User: The target is UPF0235 protein LBJ_1240 from Leptospira borgpetersenii serovar Hardjo-bovis: MKFTVRVKPNSKKIFFRKEEDGSVTIAVREPALEGKANEAVIETISREMKIPKRKIRIVSGEKGKKKTIEIDP

The starting nanobody, numbered sequentially along its chain: QVQLVESGGGLVQAGGSLRLSCAASGSISNFHNLGWYRQAPGKQRELVAAIYAKILTLYADSVKGRFTLSRDNAKNTVYLQMNSLKPEDTAVYYCNVKDDREYWGQGTQVTVSS

Co-folded model of the target and the binder:
């Protein structure tokens, strides 16, 4: 199962919000540097969707803010 | 404790439609995750469709565009509308809800003949 995430780095608040276009905005405190933001995105998805982290992968995305997430069945 | 009872399964010709219902013994409006899984003989149980975090509805790639997950909070019921059914959709379909604990229904059989 796949969905699109838009990442807001350097946020004062951590949140998980569905947008009108069906994508999800995830705000993290971490900067946009590769590795740190991606790990925080996976942790946020795991917490907010109640899915084990091992089932969550970032399978594609432009550098920066737009990512495709895959949830294992 | 929440009890879930599925209904609406049966035998249908390929290309046909069925609507599955899952009646909950209590309010479903506060459950974090709601959805449907299925299991065919000799295969592992797989996710079909779910609402995550009360707001995000996702579908397995194999059913996207054919199946629609919905709910009626007033009736404490979760639905799966299944259109354009294929023999590969033949399975037992299970309702699932999750918050801190996970609850499963007994399952309802769906059989799609060619």
């Amino acid at each position: 199962m796949k969905f699109t995430v838009r990442v807001k780095p350097n946020s004062k608040k951590i949140f998980f919000r569905k947008e009108e276009d069906g994508s999800v905005t995830i705000a993290v405190r971490e900067p946009a540097l590769e590795g740190k933001a991606n790990e925080a995105v996976i942790e946020t998805i795991s917490r907010e969707m109640k899915i084990p982290k091992r089932k969550i992968r970032i399978v594609s995305g432009e550098k920066g803010k737009k990512k495709t997430i895959e949830i294992d069945p | 404790q929440v009890q879930l009872v599925e209904s609406g399964g049966g035998l249908v010709q390929a290309g046909g439609s069925l609507r599955l219902s899952c009646a909950a013994s209590g309010s479903i409006s506060n459950f974090h995750n709601l959805g449907w899984y299925r299991q065919a003989p000799g295969k592992q149980r797989e996710l079909v469709a779910a609402i995550y975090a009360k707001i995000l509805t996702l579908y397995a790639d194999s059913v996207k565009g054919r199946f629609t997950l919905s709910r009626d909070n007033a009736k404490n019921t979760v639905y799966l509308q299944m259109n354009s059914l294929k023999p590969e959709d033949t399975a037992v379909y299970y309702c699932n809800v999750k918050d801190d604990r996970e609850y499963w229904g007994q399952g309802t059989q769906v059989t799609v003949s060619s």

Model: All structures and binding effects here are computed predictions and should not be taken as experimental measurements.

User: In the binder, aspartate in place of Asn33 and asparagine in place of Asp99: good idea or bad idea for binding?

Model: Bad idea; predicted binding drops sharply. Asn33, in CDR1, hydrogen-bonds to the backbone of target Met49, while Asp99, in CDR3, only grazes target Lys50. The variant has no reliable pose to inspect. Aspartate's side chain cannot donate a hydrogen bond, which may matter. The starting design remains the running best.

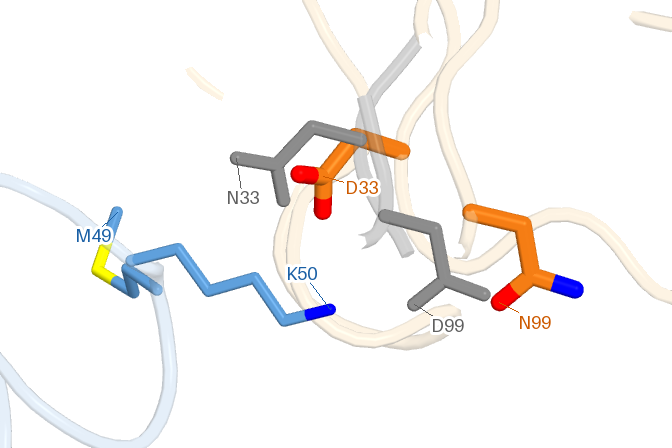
Aspartate at 33 and asparagine at 99 near target Met49 and Lys50, with old side chains gray, new ones orange and target residues blue. Here and below, any dashes link polar atoms that lie close in one sampled model; the text follows the consensus of the predictions, so the two can differ.

User: True or false: asparagine in place of His32, with threonine in place of Asp99, would cost the binder some binding.

Model: True, binding is predicted to fall. His32, in CDR1, hydrogen-bonds to the backbone of target Glu48 and rests against Glu48 and Lys50. Asparagine keeps only the Lys50 contact, perhaps lacking the ring's reach and shape. Threonine skims Lys50 as aspartate does.

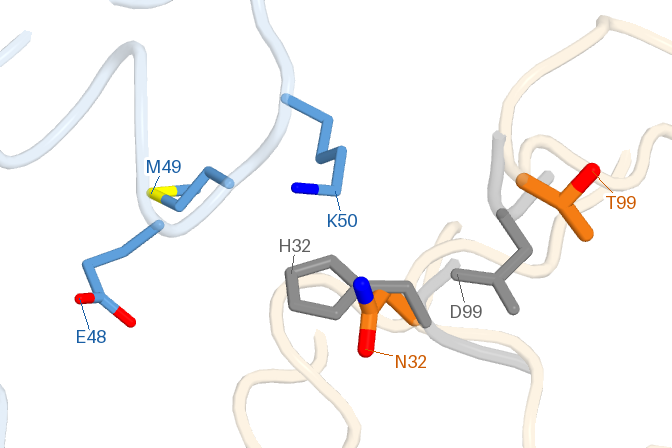
Asparagine at 32 and threonine at 99, with target Glu48, Met49 and Lys50.

User: Do tryptophan in place of the binder's Tyr52 and tyrosine in place of Lys98 improve complementarity?

Model: No, modelled binding worsens greatly, and the placement becomes uncertain. Tyr52, in CDR2, lies against the target's hydrophobic Met49 and Ile51; Lys98, in CDR3, hydrogen-bonds to the backbone of target Lys50. Tryptophan may be too bulky, and tyrosine lacks lysine's flexible amine, so either could be responsible.

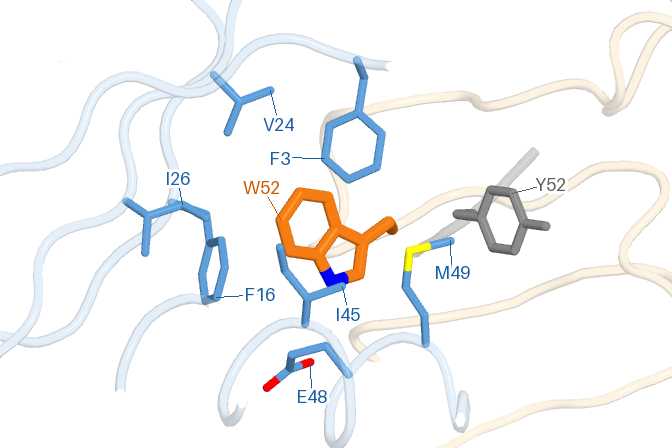
Tryptophan at 52, with target residues including Phe3, Phe16, Val24 and Met49.

User: Lysine in place of the binder's His32 and glutamine in place of Asp100: good idea or bad?

Model: Bad; predicted affinity declines. The hydrogen bond to target Glu48 disappears, and the new lysine sits against target Lys50, where like charges probably repel. Glutamine gives up Asp100's faint touch on Lys50, although binder Lys98 gains contact there.

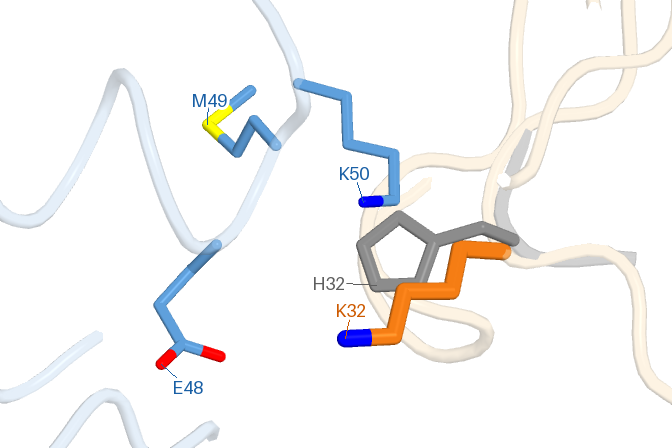
Lysine at 32, with target Glu48, Met49 and Lys50.

User: True or false: valine in place of Leu34 and glycine in place of Lys98 would weaken the binder's hold.

Model: True, according to the prediction. Neither residue at 34 makes lasting target contact. Glycine forfeits the hydrogen bond to target Lys50, and binder His32 loses its bond to target Glu48. Binder Asp99 settles against Lys50, apparently without making up the loss.

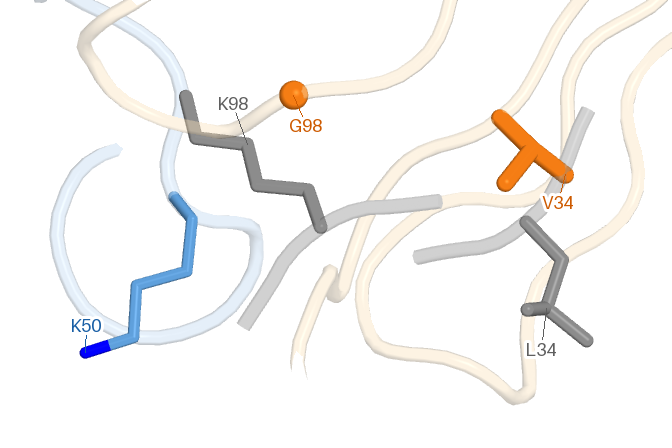
Glycine at 98 and valine at 34, with target Lys50.

User: Do methionine in place of the binder's Leu58 and lysine in place of Tyr59 give a better fit?

Model: No, computed binding is much worse, with no dependable pose. In CDR2, Leu58 covers target Met1 and Phe3, while Tyr59 just brushes Met1. Methionine is also hydrophobic, so leucine's branched shape may matter, though the lysine could contribute.

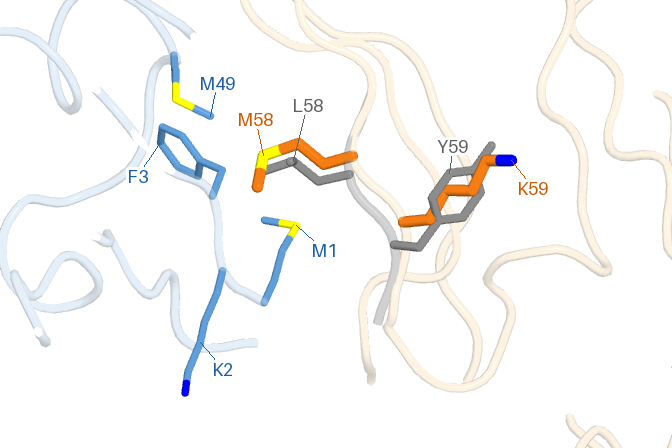
Methionine at 58 and lysine at 59, with target Met1, Lys2, Phe3 and Met49.

User: Glycine in place of both Tyr52 and Leu58 in the binder: good idea or bad?

Model: Bad; predicted binding falls steeply. Firm contacts with target Met49, Ile51, Met1 and Phe3 fade or vanish. Binder Ala53 and Ile55 find new contacts, but Ile55 loses its backbone hydrogen bond to target Lys18, and binder Leu56 and His32 leave target Met49 and Lys50, respectively. Removing both side chains probably leaves a hydrophobic patch poorly covered.

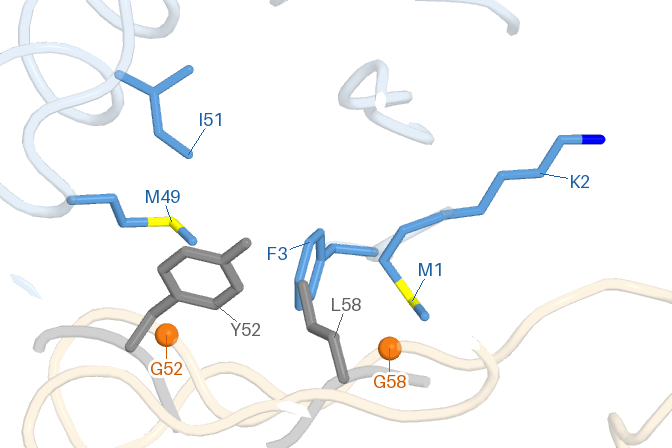
Glycines at 52 and 58, with target Met1, Phe3, Met49 and Ile51.

User: True or false: isoleucine in place of Leu56 and glycine in place of Leu58 would cost the binder some affinity.

Model: True, the predicted loss is large, and the pose is unresolved. Leu56, in CDR2, nestles among target Phe3, Val24 and Met49. Isoleucine branches nearer the backbone and may fit differently, but losing Leu58's side chain could be enough by itself.

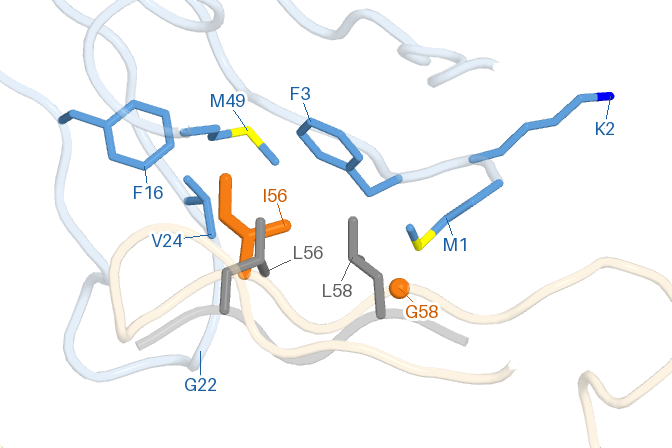
Isoleucine at 56 and glycine at 58, with target residues including Met1, Phe3, Val24 and Met49.

User: Does leucine in place of both His32 and Tyr59 improve the binder's complementarity?

Model: No, binding is expected to worsen. Leu59 touches target Met1 as lightly as tyrosine does. Leu32 still meets target Lys50, as binder Lys98 now does, but its nonpolar side chain cannot hydrogen-bond to target Glu48. Every replacement of His32 so far loses that bond, suggesting it matters.

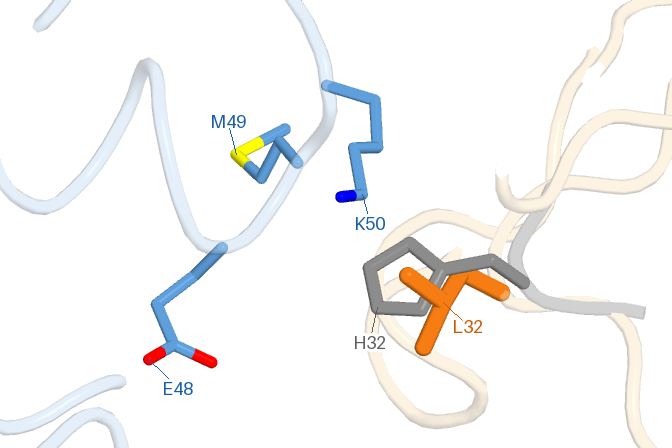
Leucine at 32, with target Glu48, Met49 and Lys50.

User: Arginine in place of the binder's Lys98 and asparagine in place of Asp99: good idea or bad?

Model: Neither, really. Predicted binding holds about steady, and the starting design stays the running best. Both new residues only skim target Lys50, so Lys98's hydrogen bond seems dispensable here. Tolerance of Asn99 also casts suspicion on Asp33 in the first variant.

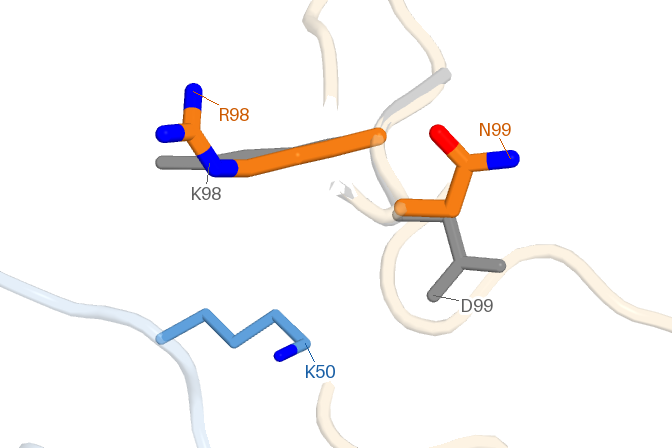
Arginine at 98 and asparagine at 99, with target Lys50.

User: True or false: valine in place of Tyr52 and histidine in place of Asp99 would reduce the binder's affinity.

Model: True, modelled affinity drops heavily, and no trustworthy pose emerges. Valine may be too short to cover target Met49 and Ile51 as the ring does. Position 99 is peripheral, though histidine's effect cannot be separated.

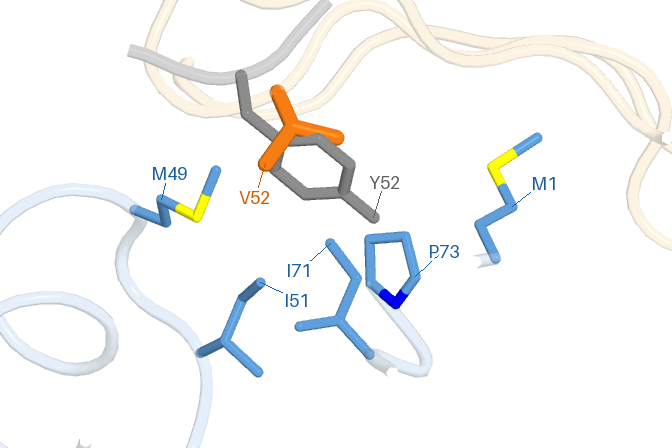
Valine at 52, with target residues including Met49, Ile51 and Pro73.

User: Do phenylalanine in place of the binder's Tyr52 and arginine in place of Tyr59 improve the fit?

Model: Yes, predicted binding improves, making this the running best. Phe52 keeps target Met49 and Ile51 and adds Pro73, while Arg59 only grazes target Met1. Binder Ala53 gains target Phe16 and Glu48; binder Ile55 gains target Arg17 but loses its backbone bond to Lys18. A ring without the hydroxyl plausibly suits this nonpolar patch, although neither substitution is tested alone.

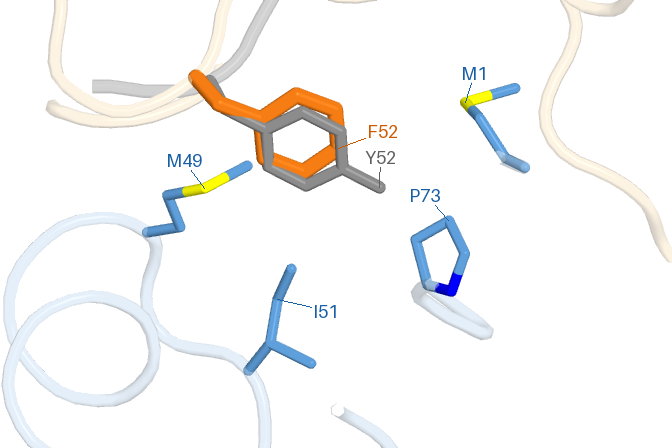
Phenylalanine at 52, with target Met1, Met49, Ile51 and Pro73.

User: On that new running best, tryptophan in place of Leu56 and serine in place of Asp99: good idea or bad?

Model: Bad; computed binding falls far below it, without a convincing pose. Tryptophan may overfill leucine's space among target Phe3, Val24 and Met49. Serine replaces only a marginal contact with target Lys50, making it the less likely cause.

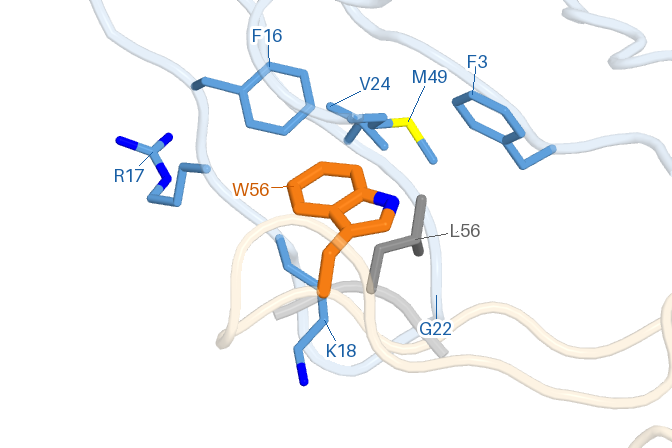
Tryptophan at 56, with target residues including Phe3, Phe16, Val24 and Met49.

User: True or false: asparagine in place of Leu58 and glutamate in place of Asp100 would cost the binder some binding.

Model: True, a large loss is predicted, and the binding arrangement is unclear. Asparagine puts a polar amide where leucine meets nonpolar target Met1 and Phe3. In the running best, Asp100 forms a salt bridge with target Lys50, which the longer glutamate might disturb.

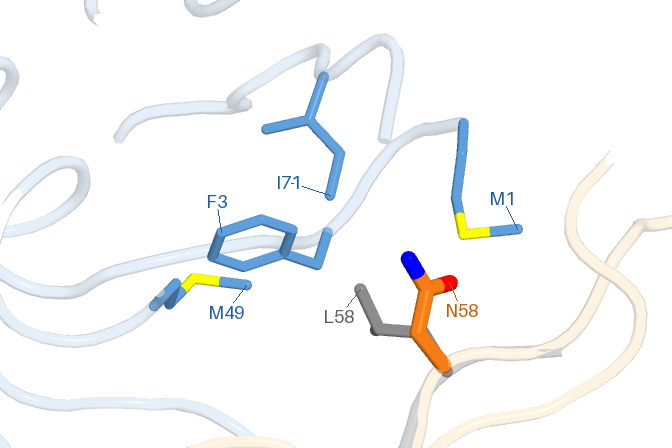
Asparagine at 58, laid onto the running best's pose, with target Met1, Phe3, Met49 and Ile71.

User: Do valine in place of the binder's Leu34 and leucine in place of Phe52 improve complementarity?

Model: No, predicted binding is far weaker. Position 34 still makes no lasting target contact, and Leu52 holds target Met49 but loses Ile51 and Pro73. Binder His32 and Asn33 form new hydrogen bonds with target Glu48, while His32's contact and binder Lys98's bond with target Lys50 disappear. Hydrophobicity alone seems insufficient at 52, though Val34 could act indirectly.

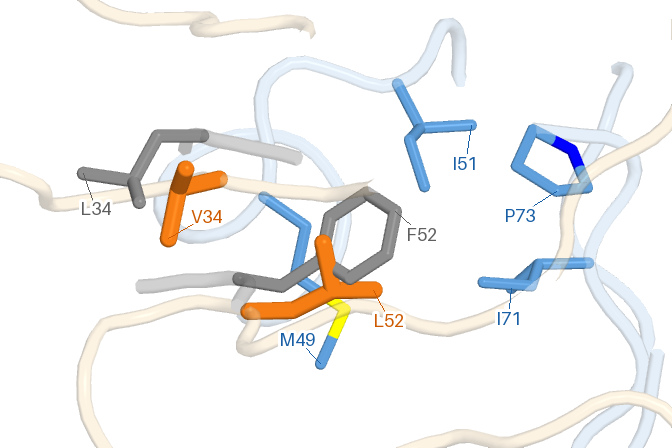
Leucine at 52 and valine at 34, with target Met49, Ile51, Ile71 and Pro73.

User: Serine in place of the binder's Asn33 and arginine in place of Lys98: good idea or bad?

Model: Bad; expected affinity plunges, and the pose is uncertain. The original residues hydrogen-bond to the backbone of target Met49 and Lys50, respectively. Since Arg98 is tolerated in an earlier variant, the likelier explanation is that serine is too short to replace Asn33.

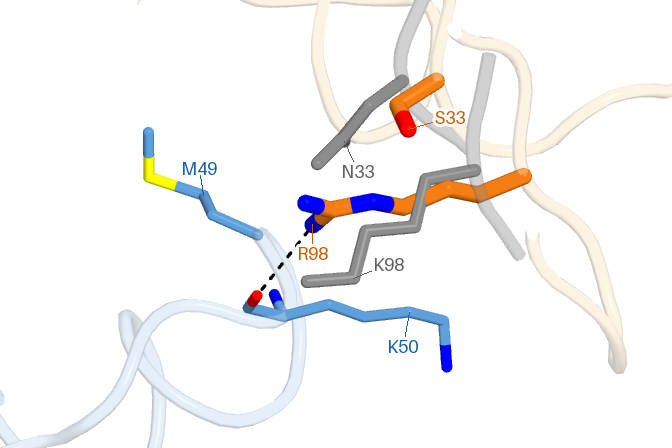
Serine at 33 and arginine at 98, with target Met49 and Lys50.

User: True or false: phenylalanine in place of Leu56 and lysine in place of Arg59 would weaken the binder's hold.

Model: True, modelled binding drops greatly, with no well-defined placement. A rigid ring may not fit leucine's niche among target Phe3, Val24 and Met49. Position 59 scarcely reaches target Met1, but both variants with lysine there fare poorly, so it cannot be cleared.

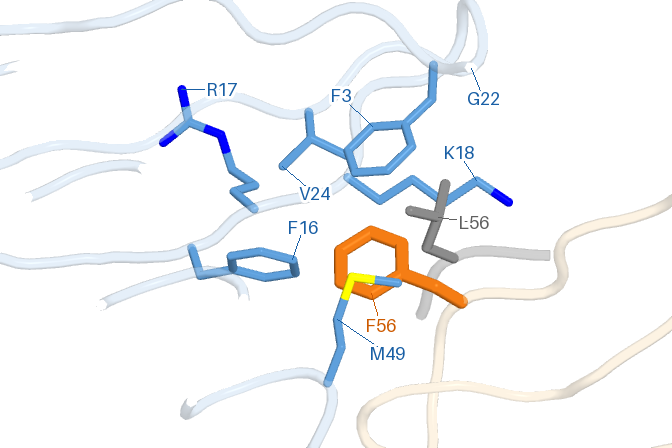
Phenylalanine at 56, with target residues including Phe3, Phe16, Val24 and Met49.

User: Do valine in place of the binder's Ile55 and glycine in place of Asp99 improve the fit?

Model: Yes, predicted binding improves, and this becomes the running best. Val55, in CDR2, keeps target Phe16 and Lys18, releases Arg17 and regains the backbone hydrogen bond to Lys18. The smaller side chain may let the backbones approach. Gly99 merely brushes target Lys50, as aspartate does, but may share the credit.

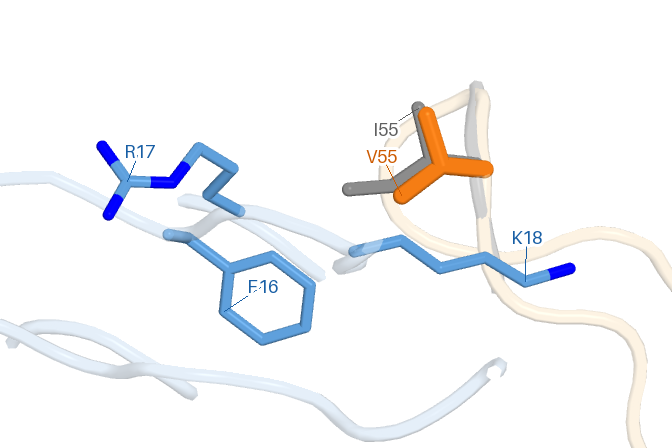
Valine at 55, with target Phe16, Arg17 and Lys18.

User: Which design is best overall?

Model: The one carrying Phe52, Val55, Arg59 and Gly99. It is predicted to bind far better than the starting design, with moderate confidence in its interface: QVQLVESGGGLVQAGGSLRLSCAASGSISNFHNLGWYRQAPGKQRELVAAIFAKVLTLRADSVKGRFTLSRDNAKNTVYLQMNSLKPEDTAVYYCNVKGDREYWGQGTQVTVSS

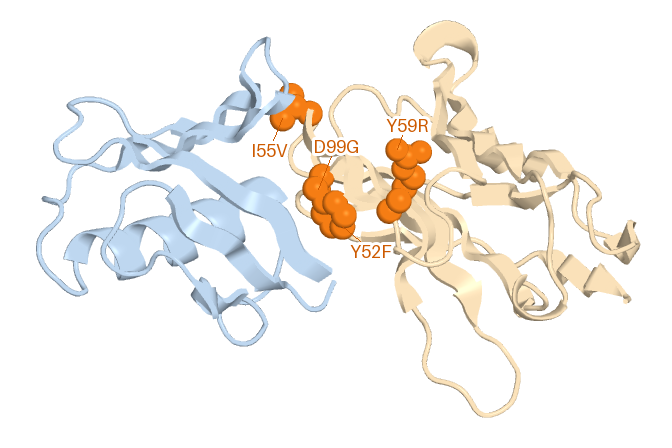
The final complex, with the target pale blue, the binder pale orange and side chains that differ from the start as orange spheres.

User: What does this target want from a binder?

Model: The predictions favor closely fitted hydrophobic side chains in CDR2: phenylalanine at 52 against target Met49, Ile51 and Pro73, leucine at 56 among target Phe3, Val24 and Met49, and leucine at 58 over target Met1 and Phe3. Binder Ala53 and Val55 extend that surface to target Phe16, with Val55's backbone bonding to target Lys18. Framework residues Tyr37 and Leu47 cover target Pro73.

Alongside, they favor hydrogen-bonding side chains, with binder His32, Asn33 and Lys98 meeting the backbone of target Glu48, Met49 and Lys50, respectively, and acidic binder Asp100 pairing with Lys50. Binder positions 59 and 99 make little contact and appear less constrained.

They argue against tryptophan or smaller nonaromatic residues at 52, reshaping either leucine at 56 or 58, and replacing His32 or Asn33, including putting a positive charge at 32 beside target Lys50. Because every variant pairs two substitutions, these preferences for individual positions remain inferences.